Designing a minibinder against a bacterial HPt domain

A histidine on one of the target's helices was the landmark of this site. The target was a bacterial HPt domain-containing protein, from a family known for relaying phosphoryl groups through histidine. Every structure and outcome here was computed, and none was measured in a laboratory.

Target sequence: MITDNDMPQGKKIIIRVDSDLEDLIPGFLENRRRDITAIFEALERSDYDYIAGTGHTMKGVGGGYGFDAITDIGGSIEAAAQQKDPVKIKHCLDELSNYLQCIEIVFEPG

Starting binder sequence: SKVAKLWAQFFKGMDEENLRMAFDSIDLMAKLIAKYGGKLSDKEIVQKGVKVMKKKYPNSSEELFESMLMLAAVLLHKTYAELAAQ

Structure prediction before any mutation:
């Protein structure tokens, strides 16, 4: 029976994080999952200011935890929102969703 | 050093606006740790700092400041420990 195997079977992305940051990581990742839902909702009401602000936050926080891809995706979301480009924003959300499904975090002593 | 690498990682990818807020967050967190360290937890100190940062930067999210201040707290503690070991 394979009902518990609902996760994507794609390539794993290894993220090495200093173990002193370990307690911060679950909340950080949960915020990124909430961002995906919140940006889709903001698109329905054309709230590009909210989307740009959320992208700006991702850009500002991603590097500190070692998630360079989140920094890059956040910058792309911010830029796409400034251009009011919903197609590009949706593409960025697909990238973020896939990234979050594919990461595996390894905590290392600093 | 390992701490220097973490500081570099903290600033990586930031634009000018984020860098300004990050430097303000580090300065504020250092001052708040000096004032409340040993009396309040880092999380409690960070919440005081978020209120200050939101007043200065009302258009930026509370999560941005919470993240910057908590990362600053971790890095400042590691920095102080490294200096104390010299």
């Amino acid at each position: 029976m394979i009902t518990d195997n609902d996760m994507p079977q794609g390539k794993k992305i290894i993220i090495r994080v200093d173990s002193d940051l370990e307690d911060l990581i679950p909340g950080f990742l949960e915020n990124r999952r909430r961002d995906i839902t919140a940006i889709f909702e903001a698109l329905e009401r054309s709230d590009y200011d909210y989307i740009a602000g959320t992208g700006h936050t991702m850009k500002g926080v991603g590097g500190g935890y070692g998630f360079d891809a989140i920094t890059d995706i956040g910058g792309s979301i911010e830029a796409a929102a400034q251009q009011k480009d919903p197609v590009k924003i949706k593409h960025c959300l697909d990238e973020l969703s896939n990234y979050l499904q594919c990461i595996e975090i390894v905590f290392e002593p600093g | 050093s390992k701490v220097a690498k973490l500081w570099a990682q903290f600033f990586k990818g930031m634009d000018e606006e984020n860098l300004r807020m990050a430097f303000d967050s580090i300065d504020l967190m250092a001052k708040l740790i000096a004032k409340y360290g040993g009396k309040l937890s880092d999380k409690e100190i960070v919440q005081k700092g978020v209120k200050v940062m939101k007043k200065k930067y009302p258009n930026s999210s509370e999560e941005l400041f919470e993240s910057m201040l908590m990362l600053a707290a971790v890095l400042l503690h590691k920095t102080y420990a490294e200096l104390a070991a010299q």

That histidine, H56, shared the target surface with small glycines (G60, G64), nonpolar residues (L21, L24, V61) and charged ones (D20, R32, D35). The starting helical minibinder, 86 residues long, served as the first template, meaning the best design so far, from which each new design was made and against which it was compared.

Q9S, in the binder's first helix, weakened predicted binding. Glutamine had hydrogen-bonded to the backbone of target G64 and rested against G66, whereas serine only grazed G63 and G64. The shorter side chain probably could not reach that backbone. Q9 was retained.

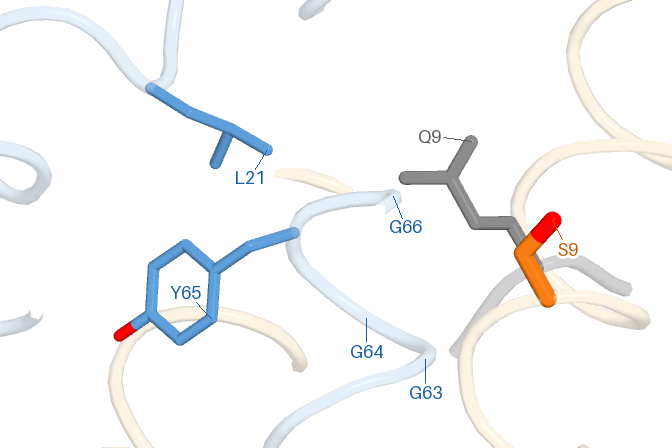
Q9S near target G63, G64 and G66, with the old side chain gray, the new one orange and target residues blue. The close-ups each come from a single predicted structure, whose polar contacts are dashed; some don't hold up in repeat predictions, and the text doesn't count them.

E17G, in the second helix, left predicted binding essentially unchanged. Glutamate had lain against target H56, and glycine made no lasting contact, suggesting that this packing contributed little. The template stayed as it was.

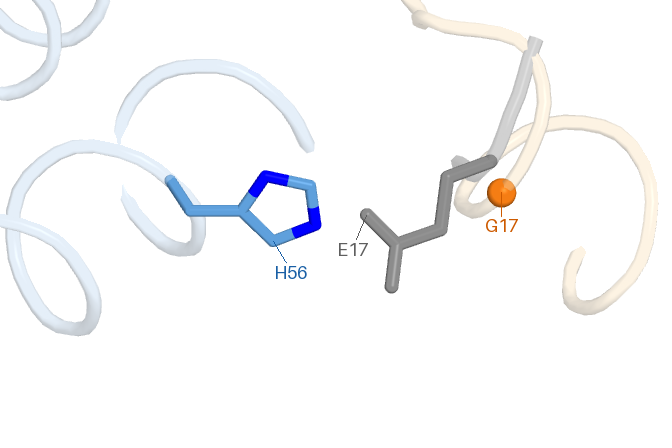
E17G beside target H56.

E17K+N18F+N59Y outperformed the template in silico. In the second helix, binder position 18 traded a hydrogen bond to target H56 for broader packing across H56, K59 and G60. Neither binder K17 nor Y59, in a loop, held a steady contact. The aromatic ring may have helped, but no single substitution could be credited. All three were carried forward.

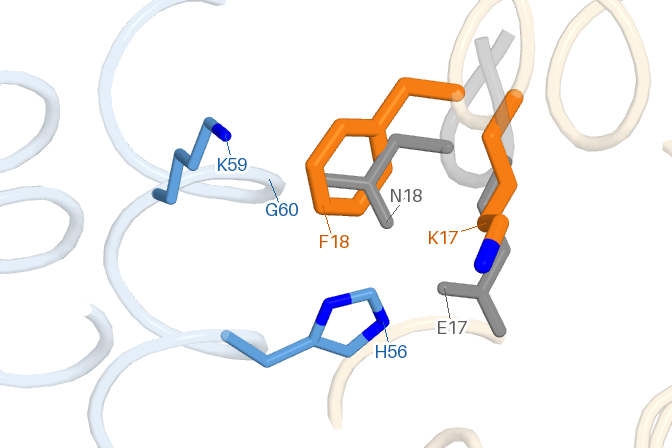
N18F and E17K with target H56, K59 and G60.

With K5R+F18N+G49A, predicted binding was weaker. Binder N18 regained its hydrogen bond to target H56 but gave up the ring's packing on K59 and G60. Binder positions 5 and 49, in the first and third helices, had no steady target contact before or after. Lost packing was a plausible cause, although the other substitutions could have mattered. The design was set aside.

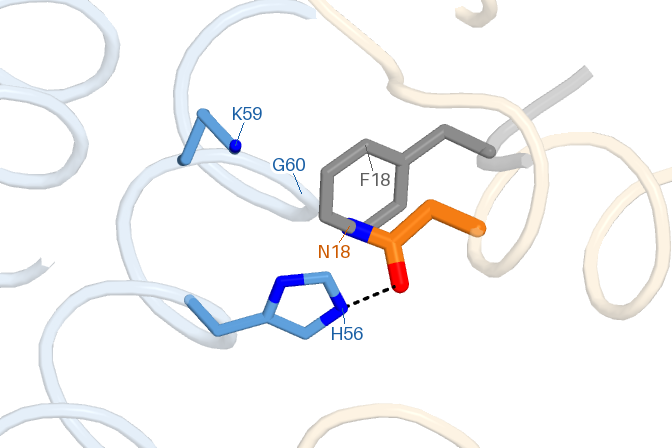
F18N with target H56, K59 and G60.

S67D, in the fourth helix, was predicted to strengthen binding greatly. Serine had simply packed on target V61. Aspartate formed a salt bridge with target R32, hydrogen-bonded to N31 and, through its backbone, to Y65, and packed against F28. The binder shifted its pose, with its E63 relinquishing R32 and its D15 meeting target H56. A carboxylate placed beside arginine and an amide probably anchored the new arrangement. This design became the template.

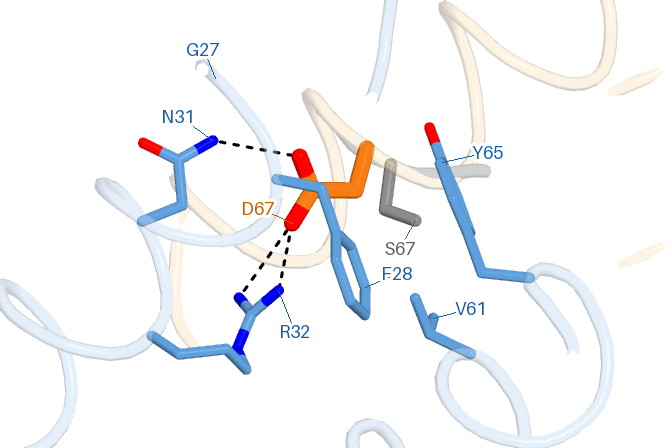
S67D with target F28, N31, R32, V61 and Y65, the old binder overlaid on the new pose.

K12Y+D15H+S60Q, all in binder loops, underperformed by a wide margin in silico. Binder S60 had hydrogen-bonded to target T57 and the backbone of G53, but the longer glutamine bonded to H56 instead. Binder H15 left target H56 for K59 and G60, and Y12 lost lysine's faint touch on target D68. Disrupting the short polar contacts may have been costly, though the blame could not be divided. None was kept.

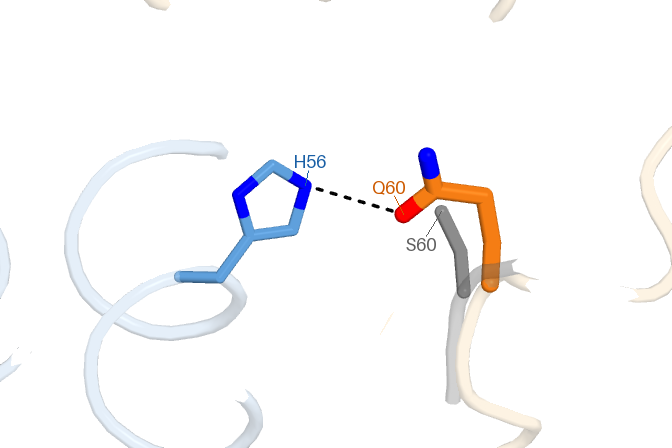
S60Q beside target H56, the old binder overlaid on the new pose.

K2R, at the start of the first helix, made no appreciable difference to predicted binding. Lysine had no steady partner, while arginine formed salt bridges with target D18 and D20 and touched P109. Exposed charge pairs often gain little over contact with water, which may explain the result. The template kept K2.

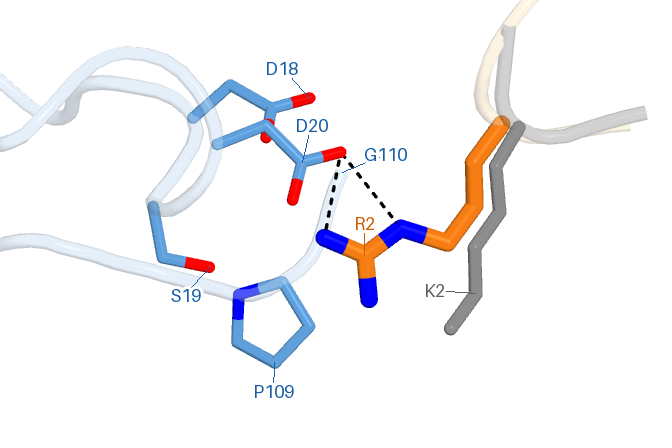
K2R with target D18, D20 and P109.

E63Y, in the fourth helix, performed on a par with the template in silico. Both residues packed on target N31 and R34 and bonded to N31 through their backbone. Tyrosine removed a negative charge near target D35, so that repulsion was apparently minor. E63 remained.

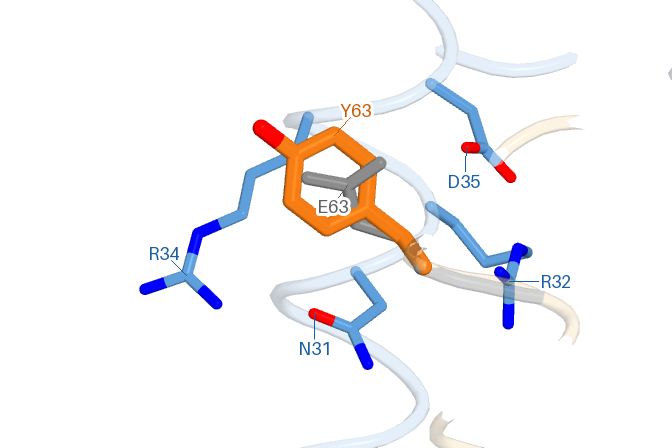
E63Y with target N31, R34 and D35.

Predicted binding also held level with F10A+K17Y+F18Y. Binder position 10, in the first helix, only brushed target G64 either way, and Y17 lay on target H56 as lysine had. Binder Y18 preserved packing on target T57 and G60 and exchanged packing on V61 for a hydrogen bond to its backbone. These largely equivalent contacts were consistent with the outcome, and the template was unchanged.

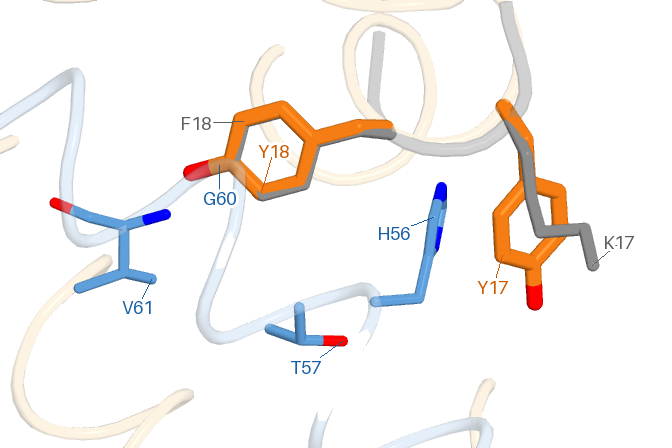
F18Y and K17Y with target H56, T57, G60 and V61.

S61K, in the loop before the fourth helix, made predicted binding much weaker. Serine had hydrogen-bonded to target D35 and, through its backbone, to T54. Lysine gained a salt bridge to D35 and a hydrogen bond to target Y50, but lost the backbone bond, while several packing contacts elsewhere disappeared. Its length probably unsettled a closely fitted loop despite the complementary charge. S61 was retained.

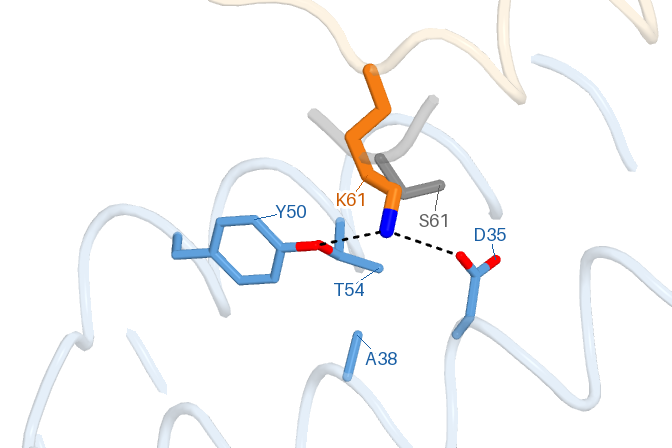
S61K with target D35, Y50 and T54.

K5E, in the first helix, had little effect on predicted binding. It removed a hydrogen bond to the backbone of target G110, while binder K2 picked up a salt bridge with target D18. A bond to the end of a chain, which is often mobile, may have been worth little. The substitution was not adopted.

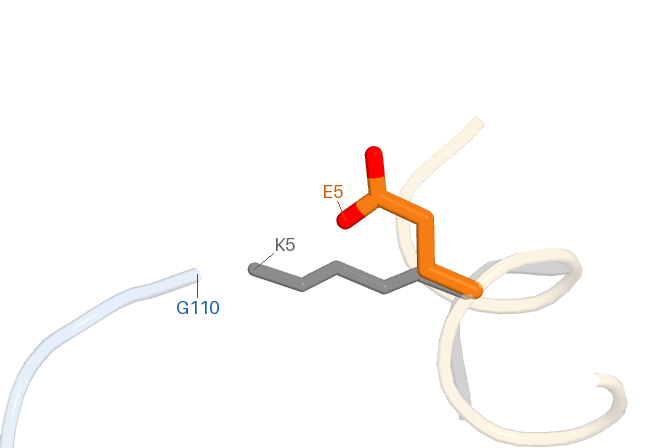
K5E near target G110.

D15N+K17R+D67Y was predicted to weaken binding sharply. Binder N15 and R17 both lost contact with target H56. Binder Y67 abandoned target F28, N31 and R32, packing instead on V61, G62 and Y65 and bonding to the backbones of G63 and G64, and the pose shifted. Losing the aspartate was a likely cause, given its earlier effect alone, but the other substitutions may have contributed. The template stood.

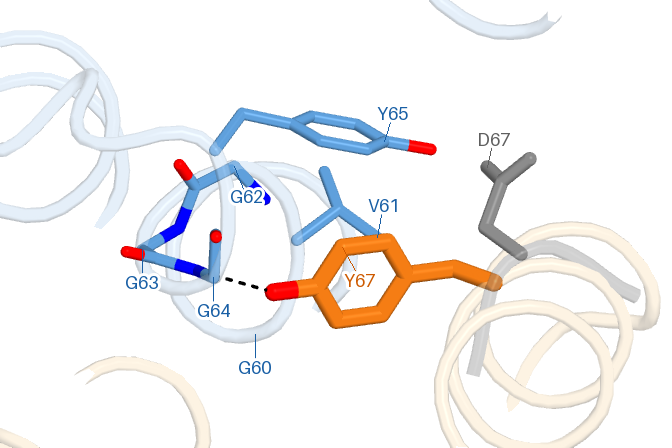
D67Y with target V61, G62, G63, G64 and Y65, the old binder overlaid on the new pose.

F18N, on its own, gave stronger predicted binding. In the second helix, phenylalanine had packed on target T57, G60 and V61. Asparagine still touched G60 and hydrogen-bonded to both the side chain and backbone of H56. The same substitution had belonged to a losing design, but with two companions and before S67D moved the binder. The newer pose may have suited an amide better, or those companions may have caused the earlier loss. N18 entered the template.

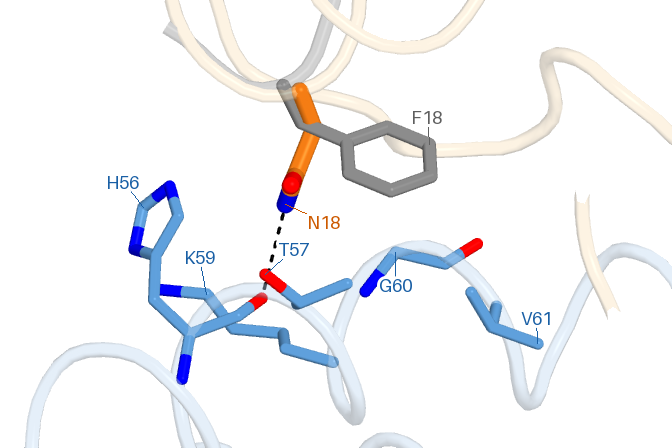
F18N with target H56, T57, G60 and V61.

L64H, in the fourth helix, underperformed in silico. Leucine had nestled among target R32, T54, T57, M58 and V61, whereas histidine touched only T57, and binder Y59 lost its contacts with target D49 and T54. A flat, polar ring presumably filled this recess less well than a branched hydrocarbon. L64 stayed.

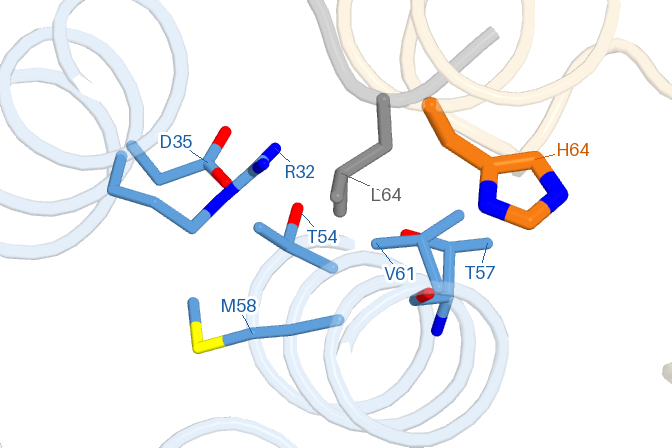
L64H with target R32, T54, T57, M58 and V61.

L71W, farther along that helix, neither strengthened nor weakened predicted binding noticeably. Tryptophan preserved packing on target L21, G64 and Y65 and added a hydrogen bond to the G64 backbone, but lost L24. Binder L6 and Q9 also lost some packing, so gains and losses may have cancelled. The template kept leucine.

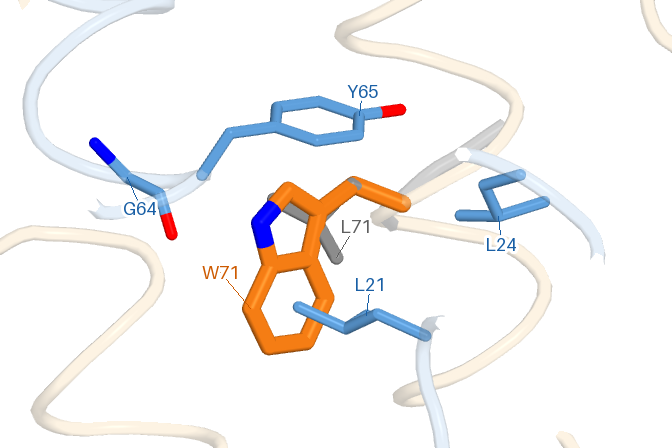
L71W with target L21, L24, G64 and Y65.

K54L+S60T+E63Y roughly matched the template in silico. Binder position 54, in the third helix, lost only a glancing contact with target Y50. Binder T60 preserved serine's hydrogen bonds to target G53 and T57, as a small hydroxyl-bearing residue might, and Y63 again lay on target N31 and R34. The design was not carried forward.

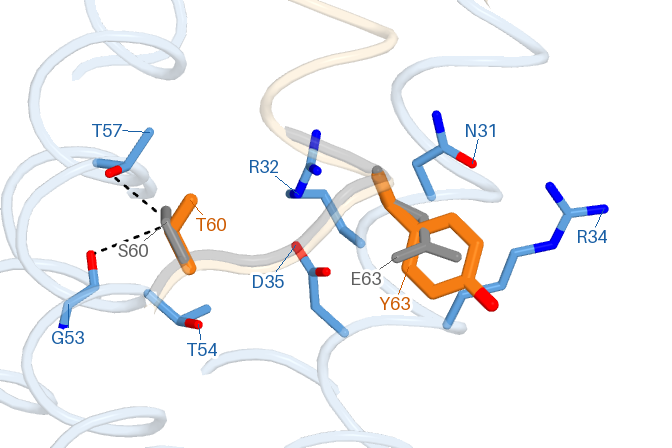
E63Y and S60T with target N31, R34, G53 and T57.

The best design overall was the template produced by F18N alone. It differed from the start by E17K+N59Y+S67D, with position 18 restored to asparagine. Its predicted binding was much stronger than the start's, and its interface was modelled with confidence.

Final binder sequence: SKVAKLWAQFFKGMDEKNLRMAFDSIDLMAKLIAKYGGKLSDKEIVQKGVKVMKKKYPYSSEELFEDMLMLAAVLLHKTYAELAAQ

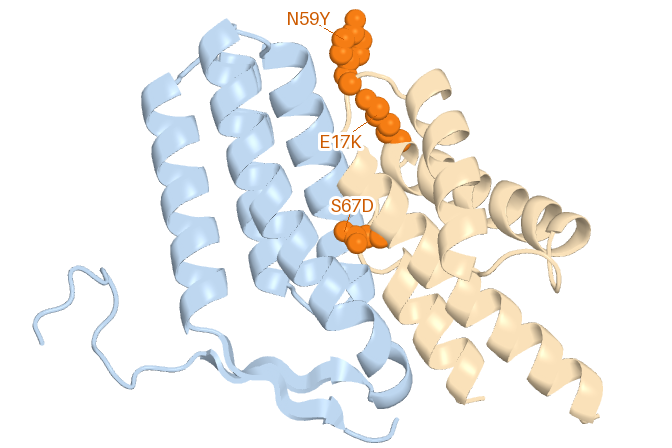
The final complex, with the target pale blue, the binder pale orange and side chains that differ from the start shown as orange spheres.

The predictions favored a binder with aspartate at 67 facing target N31 and R32, and leucine at 64 filling the recess by target M58 and V61. They favored small hydroxyl residues in the binder loop, serine at 61 against target D35 and T54 and, less certainly, serine or threonine at 60 against G53 and T57. Amides suited binder position 9, where glutamine reached the target G64 backbone, and position 18, where asparagine met target H56 in the final pose. Binder position 71 accepted leucine or tryptophan, while 2, 5, 17 and 63 tolerated the changes tested singly. The predictions argued against shortening binder Q9, putting histidine at 64 or lengthening S61 to gain a salt bridge, and, on evidence from combined substitutions only, against glutamine at 60 or tyrosine at 67.